The target is a STAS/SEC14 domain-containing protein from Pseudomonadota.

Target sequence: MVYRIATEHDYLRADVFNRETAEEAREFFDAVADSATRHHCSRILISVHSSSPMFTVERSGFLARFTSVGVDPSHKIALVADDQELHHSHEYFVLLGRLHGINVRHFRDDQSALEWFRGAR

Starting minibinder, 69 residues: QPFTAEEFPAFFQKFRYFEEQGDREKALRTIRELLRRAERSNPEIARFVRRNLARFLARQAEEEEEDDQ

Structure prediction before any mutation:
Amino acid sequence: MVYRIATEHDYLRADVFNRETAEEAREFFDAVADSATRHHCSRILISVHSSSPMFTVERSGFLARFTSVGVDPSHKIALVADDQELHHSHEYFVLLGRLHGINVRHFRDDQSALEWFRGAR
Amino acid sequence: QPFTAEEFPAFFQKFRYFEEQGDREKALRTIRELLRRAERSNPEIARFVRRNLARFLARQAEEEEEDDQ
């Protein structure tokens, strides 16, 4: 697993490559949430590349980390994957995230996520 | 009646287990029961479950074609 986290002008960009396990996802999500807090980013774009689809959402730490970050309803979290099986697993992440009050959506490309970041919702 | 945060994931993981084992009858029974409960309690869960049922049925049709060849 390799990942990159960068601050853009008005959002945090995180890219992860070859993420295979829940433990790797937990490391990545911990790093993303820590960076978003440190840089005061309310828009978080998470782009997943060449990775295995995951359905072990609780073990990934996604809900735990982004529930505490997501107490502010103005936060927007985007999960991006072009691969169909990753996109399918992102549907499940989004469903569970939204059930926990996290403002999260999934997209097939970065452009659609960035358009959502700029919208009123 | 409504799903708890623990009940829905457990049901869905049970469906995935039977699907991965190739137990089509148990997988189908599990996801149909999941759909019945979701339709009574949460439209977002119900939409997700309907998509997964459709994907499952499409795979079963493909497997039947392969077995016939």
């Amino acid at each position: 697993m390799v990942y990159r986290i960068a601050t853009e002008h008005d959002y945090l960009r995180a890219d992860v490559f070859n993420r295979e396990t829940a433990e790797e996802a937990r490391e990545f999500f911990d790093a993303v949430a820590d960076s978003a807090t440190r840089h005061h980013c309310s828009r978080i774009l998470i782009s997943v590349h060449s990775s295995s689809p995951m359905f072990t959402v609780e073990r990934s730490g996604f809900l735990a980390r982004f529930t505490s970050v997501g107490v502010d309803p103005s936060h927007k979290i985007a999960l991006v994957a072009d691969d169909q099986e990753l996109h399918h697993s992102h549907e499940y992440f989004v469903l569970l995230g939204r059930l926990h009050g996290i403002n999260v959506r999934h997209f097939r490309d970065d452009q659609s996520a960035l358009e959502w970041f700029r919208g009123a919702r | 009646q409504p799903f708890t945060a623990e009940e829905f994931p457990a049901f869905f993981q049970k469906f995935r287990y039977f699907e991965e084992q190739g137990d089509r009858e148990k997988a189908l029974r599990t996801i149909r029961e999941l759909l019945r409960r979701a339709e009574r309690s949460n439209p977002e869960i119900a939409r997700f479950v309907r998509r997964n049922l459709a994907r499952f049925l499409a795979r079963q049709a493909e497997e039947e074609e392969e077995d016939d060849q």

All structures and binding outcomes here are computed predictions, and none comes from an experiment.

Design 1 changes F to R at position 12 of the starting binder, the initial parent. Flag on this change: possible large affinity loss. In the parent, F12 sits in helix 1 and rests against target F55 and Y92. With arginine there, the binder cannot be placed reliably on the target. A flexible, charged side chain probably makes a poor substitute for a ring among these aromatic neighbours. The parent stays.

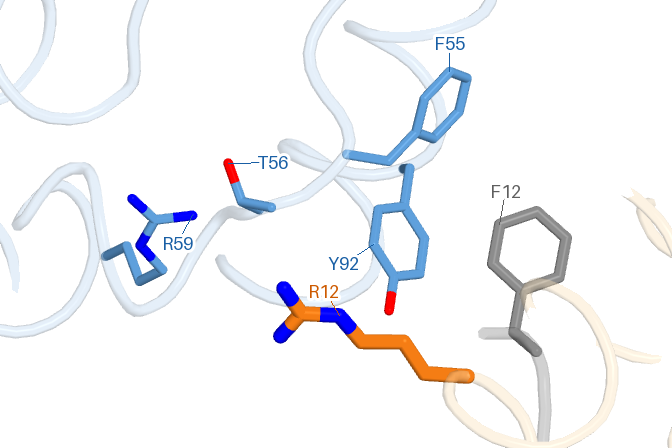
F to R at position 12, overlaid on the parent's pose, with the old side chain in gray, the new one in orange, and target F55, T56, R59 and Y92 in blue. In every panel, a dashed line is a polar contact in that particular model; the text follows the consensus of the predictions, so the two can differ.

Design 2 changes R to I at position 16 and E to Y at position 44. The model says the pair weakens the interface. In the parent, R16 in helix 1 lies against target F55, and E44 in helix 3 forms a salt bridge with target R98. The new binding geometry is uncertain. Losing either the arginine's reach or the glutamate's charge could be responsible, and neither change is kept.

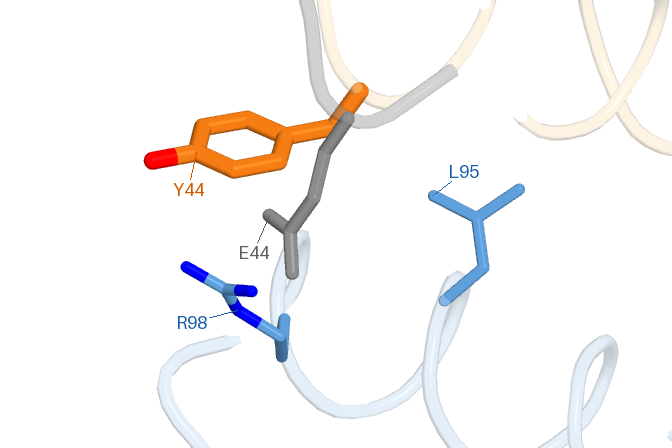
E to Y at position 44, beside target L95 and R98.

Design 3 changes E to A at position 19 and E to M at position 44. Modeling suggests that the binder gains affinity. Position 19, in helix 1, makes no lasting target contact either way. Binder M44 gives up the salt bridge and instead packs against target R98 and L99. Methionine plausibly suits the leucine and the nonpolar stem of the arginine, although its effect cannot be separated from the alanine's. This design becomes the parent, with both changes.

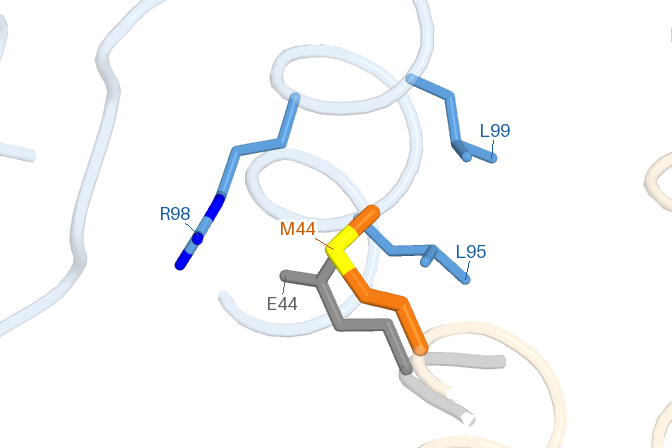
E to M at position 44, with target L95, R98 and L99.

Design 4 changes R to N at position 16 and F to L at position 48. Flag on the pair: possible large drop in affinity. The parent's R16 touches target F55, while its F48, in helix 3, lies across target E91, Y92 and L95. No trustworthy complex emerges for the variant. Both replacements are smaller and may leave these surfaces poorly covered, but their shares of the loss are unknown. Both are dropped.

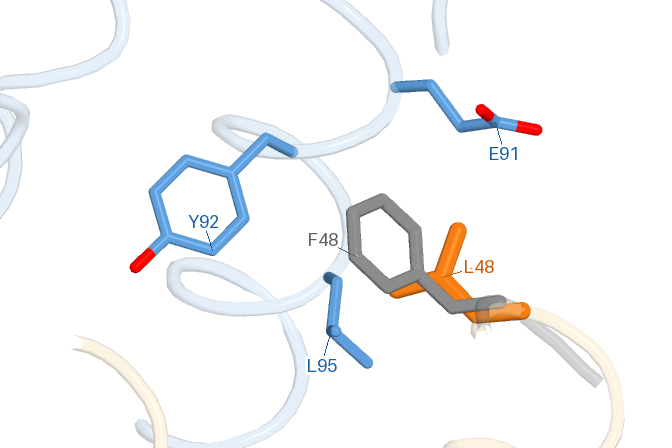
F to L at position 48, overlaid on the parent's pose near target E91, Y92 and L95.

Design 5 changes Q to V at position 13 and R to Y at position 16, both in helix 1. The model says they greatly weaken the interface. In the parent, Q13 hydrogen-bonds to the backbone of target F55, and R16 leans on the same residue. The variant's placement is unresolved. Valine's side chain cannot make that hydrogen bond, and a rigid tyrosine may not fit where arginine bends. The parent is unchanged.

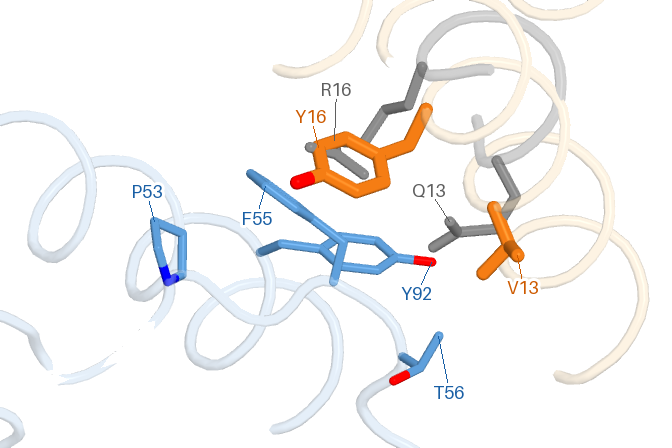
Q to V at position 13 and R to Y at position 16, with target P53, F55, T56 and Y92.

Design 6 changes P to V at position 9. Modeling suggests that affinity rises. The parent's P9, in helix 1, only grazes target E58, Y92 and L96, whereas valine settles against L96. Elsewhere, binder Q13 gains a hydrogen bond to target Y92, and binder M44 loses contact with target L99. The branched hydrophobic side chain probably meets the leucine better, and removing proline may let the helix adjust. V9 is carried forward in the new parent.

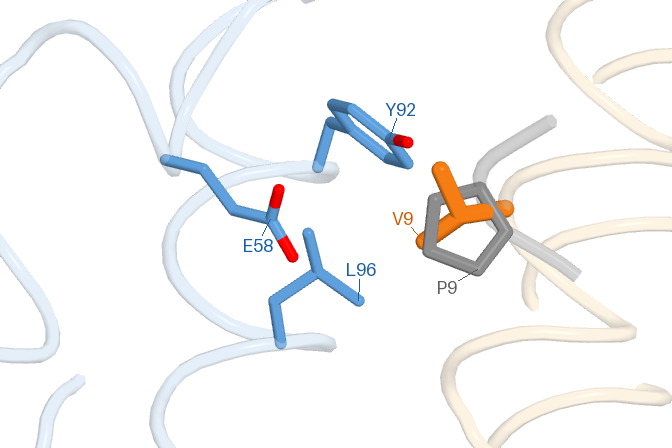
P to V at position 9, near target E58, Y92 and L96.

Design 7 changes A to E at position 58 and D to S at position 67. Flag on these changes: possibly no effect on affinity. Both sites are in helix 3, and neither engages the target consistently before or after, which may be why altering their charge matters little. The parent is retained.

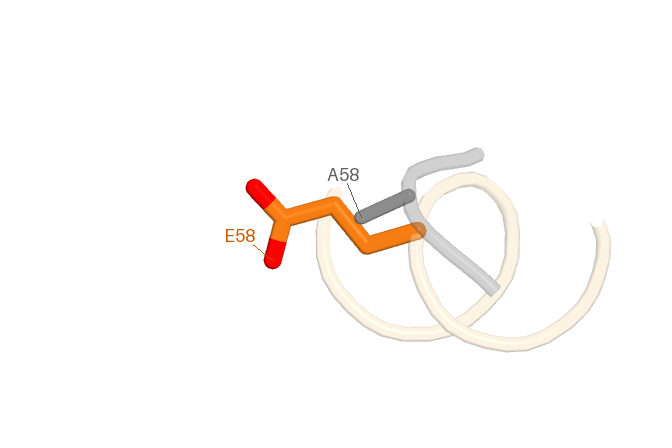
A to E at position 58, with no target residue near enough to draw.

Design 8 changes R to K at position 59. The model says the interface stays about as strong. The parent's R59, in helix 3, forms a salt bridge with target E85. Lysine keeps the charge but holds no stable contact, while binder M44 picks up target L95. The salt bridge seems to contribute little, or its loss is offset. The change is not adopted.

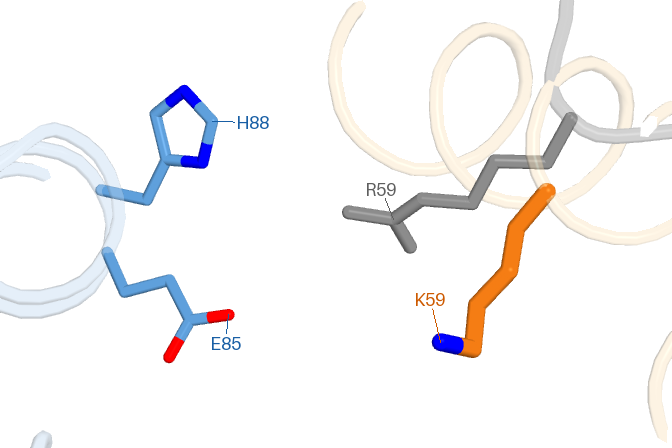
R to K at position 59, with target E85 and H88.

Design 9 changes F to I at position 8. Modeling suggests that the binder loses much of its affinity. In the parent, F8 in helix 1 covers a hydrophobic patch formed by target Y92, L95 and L96. With isoleucine, no dependable binding arrangement is found. Hydrophobicity alone appears insufficient, and the patch may need the reach and flat face of the ring. F8 stays.

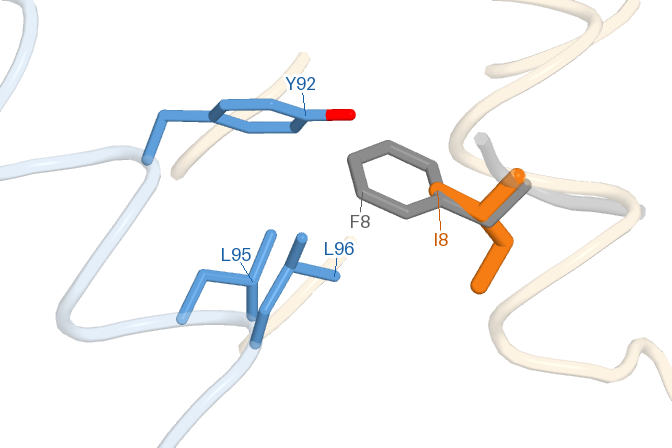
F to I at position 8, overlaid on the parent's pose beside target Y92, L95 and L96.

Design 10 changes M to W at position 44. Flag on this change: possible affinity loss. Tryptophan lies against target R98 as methionine does, and binder I45 gains contact with target L95, so the contacts do not explain the decline. A bulky, rigid ring may simply adapt less well than a flexible chain. The parent keeps M44.

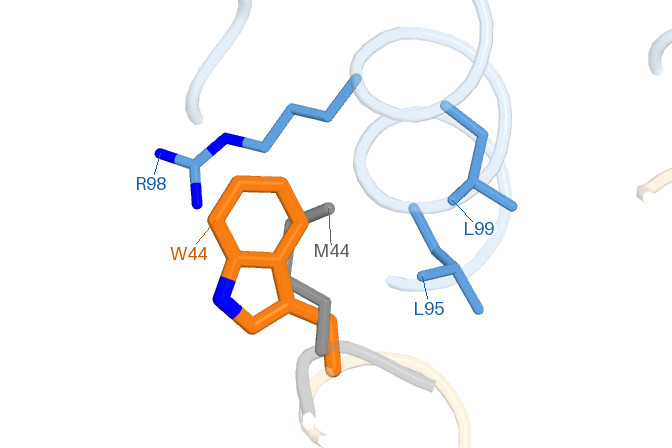
M to W at position 44, next to target L95, R98 and L99.

Design 11 changes Q to I at position 13 and R to N at position 16. The model says the interface becomes far weaker. The parent's Q13 hydrogen-bonds to target Y92 and the backbone of target F55, with binder R16 resting on F55. The variant has no well-defined position on the target. Isoleucine lacks the hydrogen-bonding amide and asparagine lacks arginine's length, so either could loosen this region. Neither is kept.

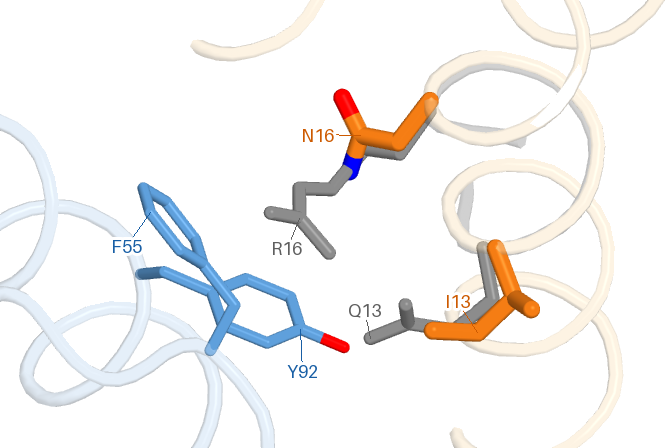
Q to I at position 13 and R to N at position 16, overlaid on the parent's pose with target F55 and Y92.

Design 12 changes R to V at position 55. Modeling suggests that affinity falls sharply. Binder R55, in helix 3, packs against and hydrogen-bonds to target H88, and forms a salt bridge with target E91. Valine keeps none of this, presumably because it is short and uncharged. Binder M44 gains contact with target L95 and L99, which apparently does not compensate. R55 stays.

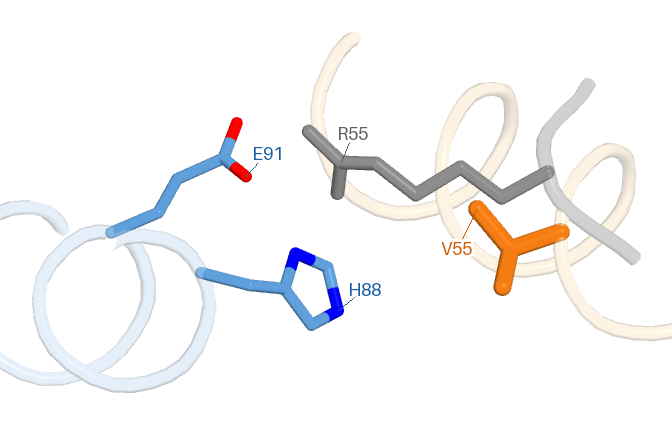
R to V at position 55, with target H88 and E91.

Design 13 changes D to E at position 23 and R to E at position 47. Flag on the pair: affinity possibly unchanged. Position 23 is in a loop and position 47 in helix 3, and neither has a persistent target partner in either design. Binder M44 adds contact with target L95 and L99, without evident benefit. The parent remains as it is.

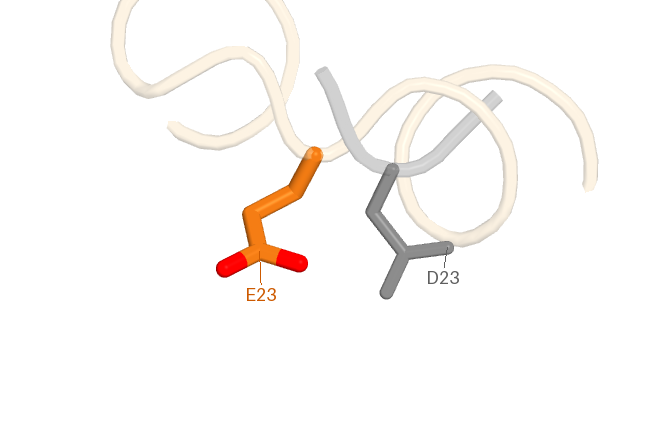
D to E at position 23, with no target residue within drawing distance.

Design 14 changes A to R at position 10 and F to Y at position 12, both in helix 1. The model says they strengthen the interface. Position 10 has no sustained target contact before or after. The parent's F12 touches only target Y92, whereas Y12 also reaches target F55, and binder M44 gains target L95. Tyrosine preserves the ring and may sit better among these aromatics, though this design alone cannot assign the credit. Both changes enter the new parent.

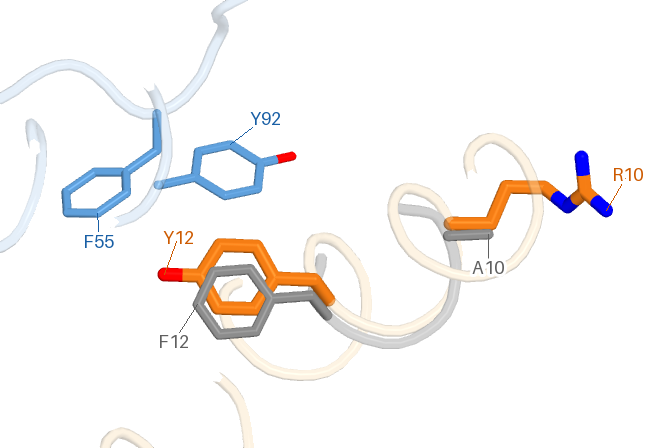
F to Y at position 12 and A to R at position 10, with target F55 and Y92.

Design 15 changes F to L at position 8 and Y to F at position 12. Modeling suggests a large loss of affinity. Binder L8 still meets target Y92, L95 and L96, and binder F12 still meets target F55 and Y92. However, the hydrogen bonds from binder Q13 to target Y92 and from binder R55 to target H88 disappear. The smaller side chains may shift how the binder sits, disturbing polar contacts elsewhere. The parent stands.

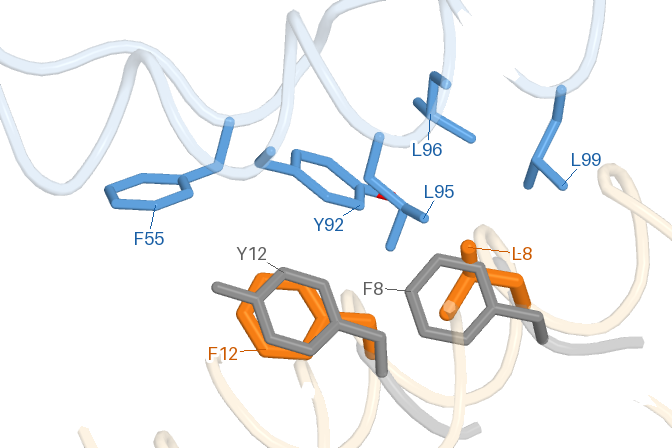
F to L at position 8 and Y to F at position 12, with target F55, Y92, L95, L96 and L99.

Design 16 changes Y to F at position 12 alone. Flag on this reversal: possible affinity loss. Binder F12 keeps contact with target Y92 but loses target F55. Since binder R10 is still present, this supports a contribution from the tyrosine itself, although no hydrogen bond from its hydroxyl to the target is seen. The loss is milder than in design 15, suggesting that leucine at position 8 adds a cost there. Y12 stays.

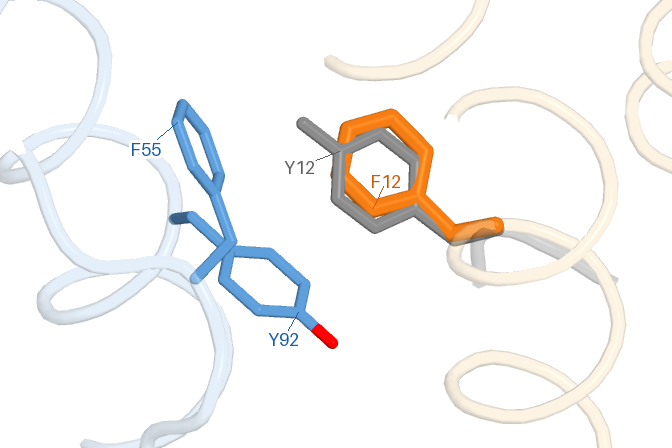
Y to F at position 12, beside target F55 and Y92.

The best overall is design 14, which is predicted to bind far better than the starting binder and has a confidently modelled interface. It carries P to V at position 9, A to R at position 10, F to Y at position 12, E to A at position 19 and E to M at position 44.

Final sequence: QPFTAEEFVRFYQKFRYFAEQGDREKALRTIRELLRRAERSNPMIARFVRRNLARFLARQAEEEEEDDQ

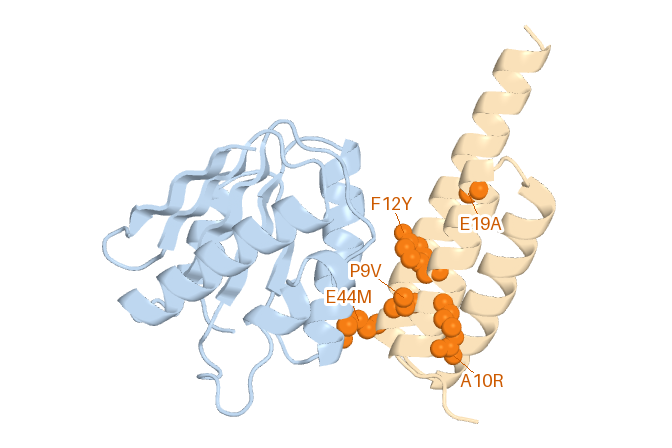
The whole final complex, with the target in pale blue, the binder in pale orange, and side chains that differ from the start as orange spheres.

The predictions favor a binder that covers the target's helical patch of Y92, L95, L96 and L99 and reaches its loop residue F55. On binder helix 1, that means a phenylalanine ring at position 8, a small hydrophobic residue such as valine at 9, and an aromatic residue at 12, preferably tyrosine. On helix 3, the favored design has a flexible methionine at 44 against target L95 and R98, with binder I45 and F48 extending the hydrophobic face. M44 arrives with another change, F48 is varied only in a pair, and I45 is never varied, so their individual roles are less certain.

Around this patch, the predictions favor long polar side chains: binder R55 for target H88 and E91, binder Q13 for target Y92 and the F55 backbone, and binder R16 against target F55. The evidence for Q13 and R16 also comes only from paired changes. Binder positions 23, 47, 58, 59 and 67 appear tolerant of the changes tried. The predictions argue against aliphatic replacements at position 8, arginine at 12, tryptophan at 44 and a short nonpolar side chain at 55, and, more tentatively, against giving up the hydrogen bonds at 13 or the ring at 48.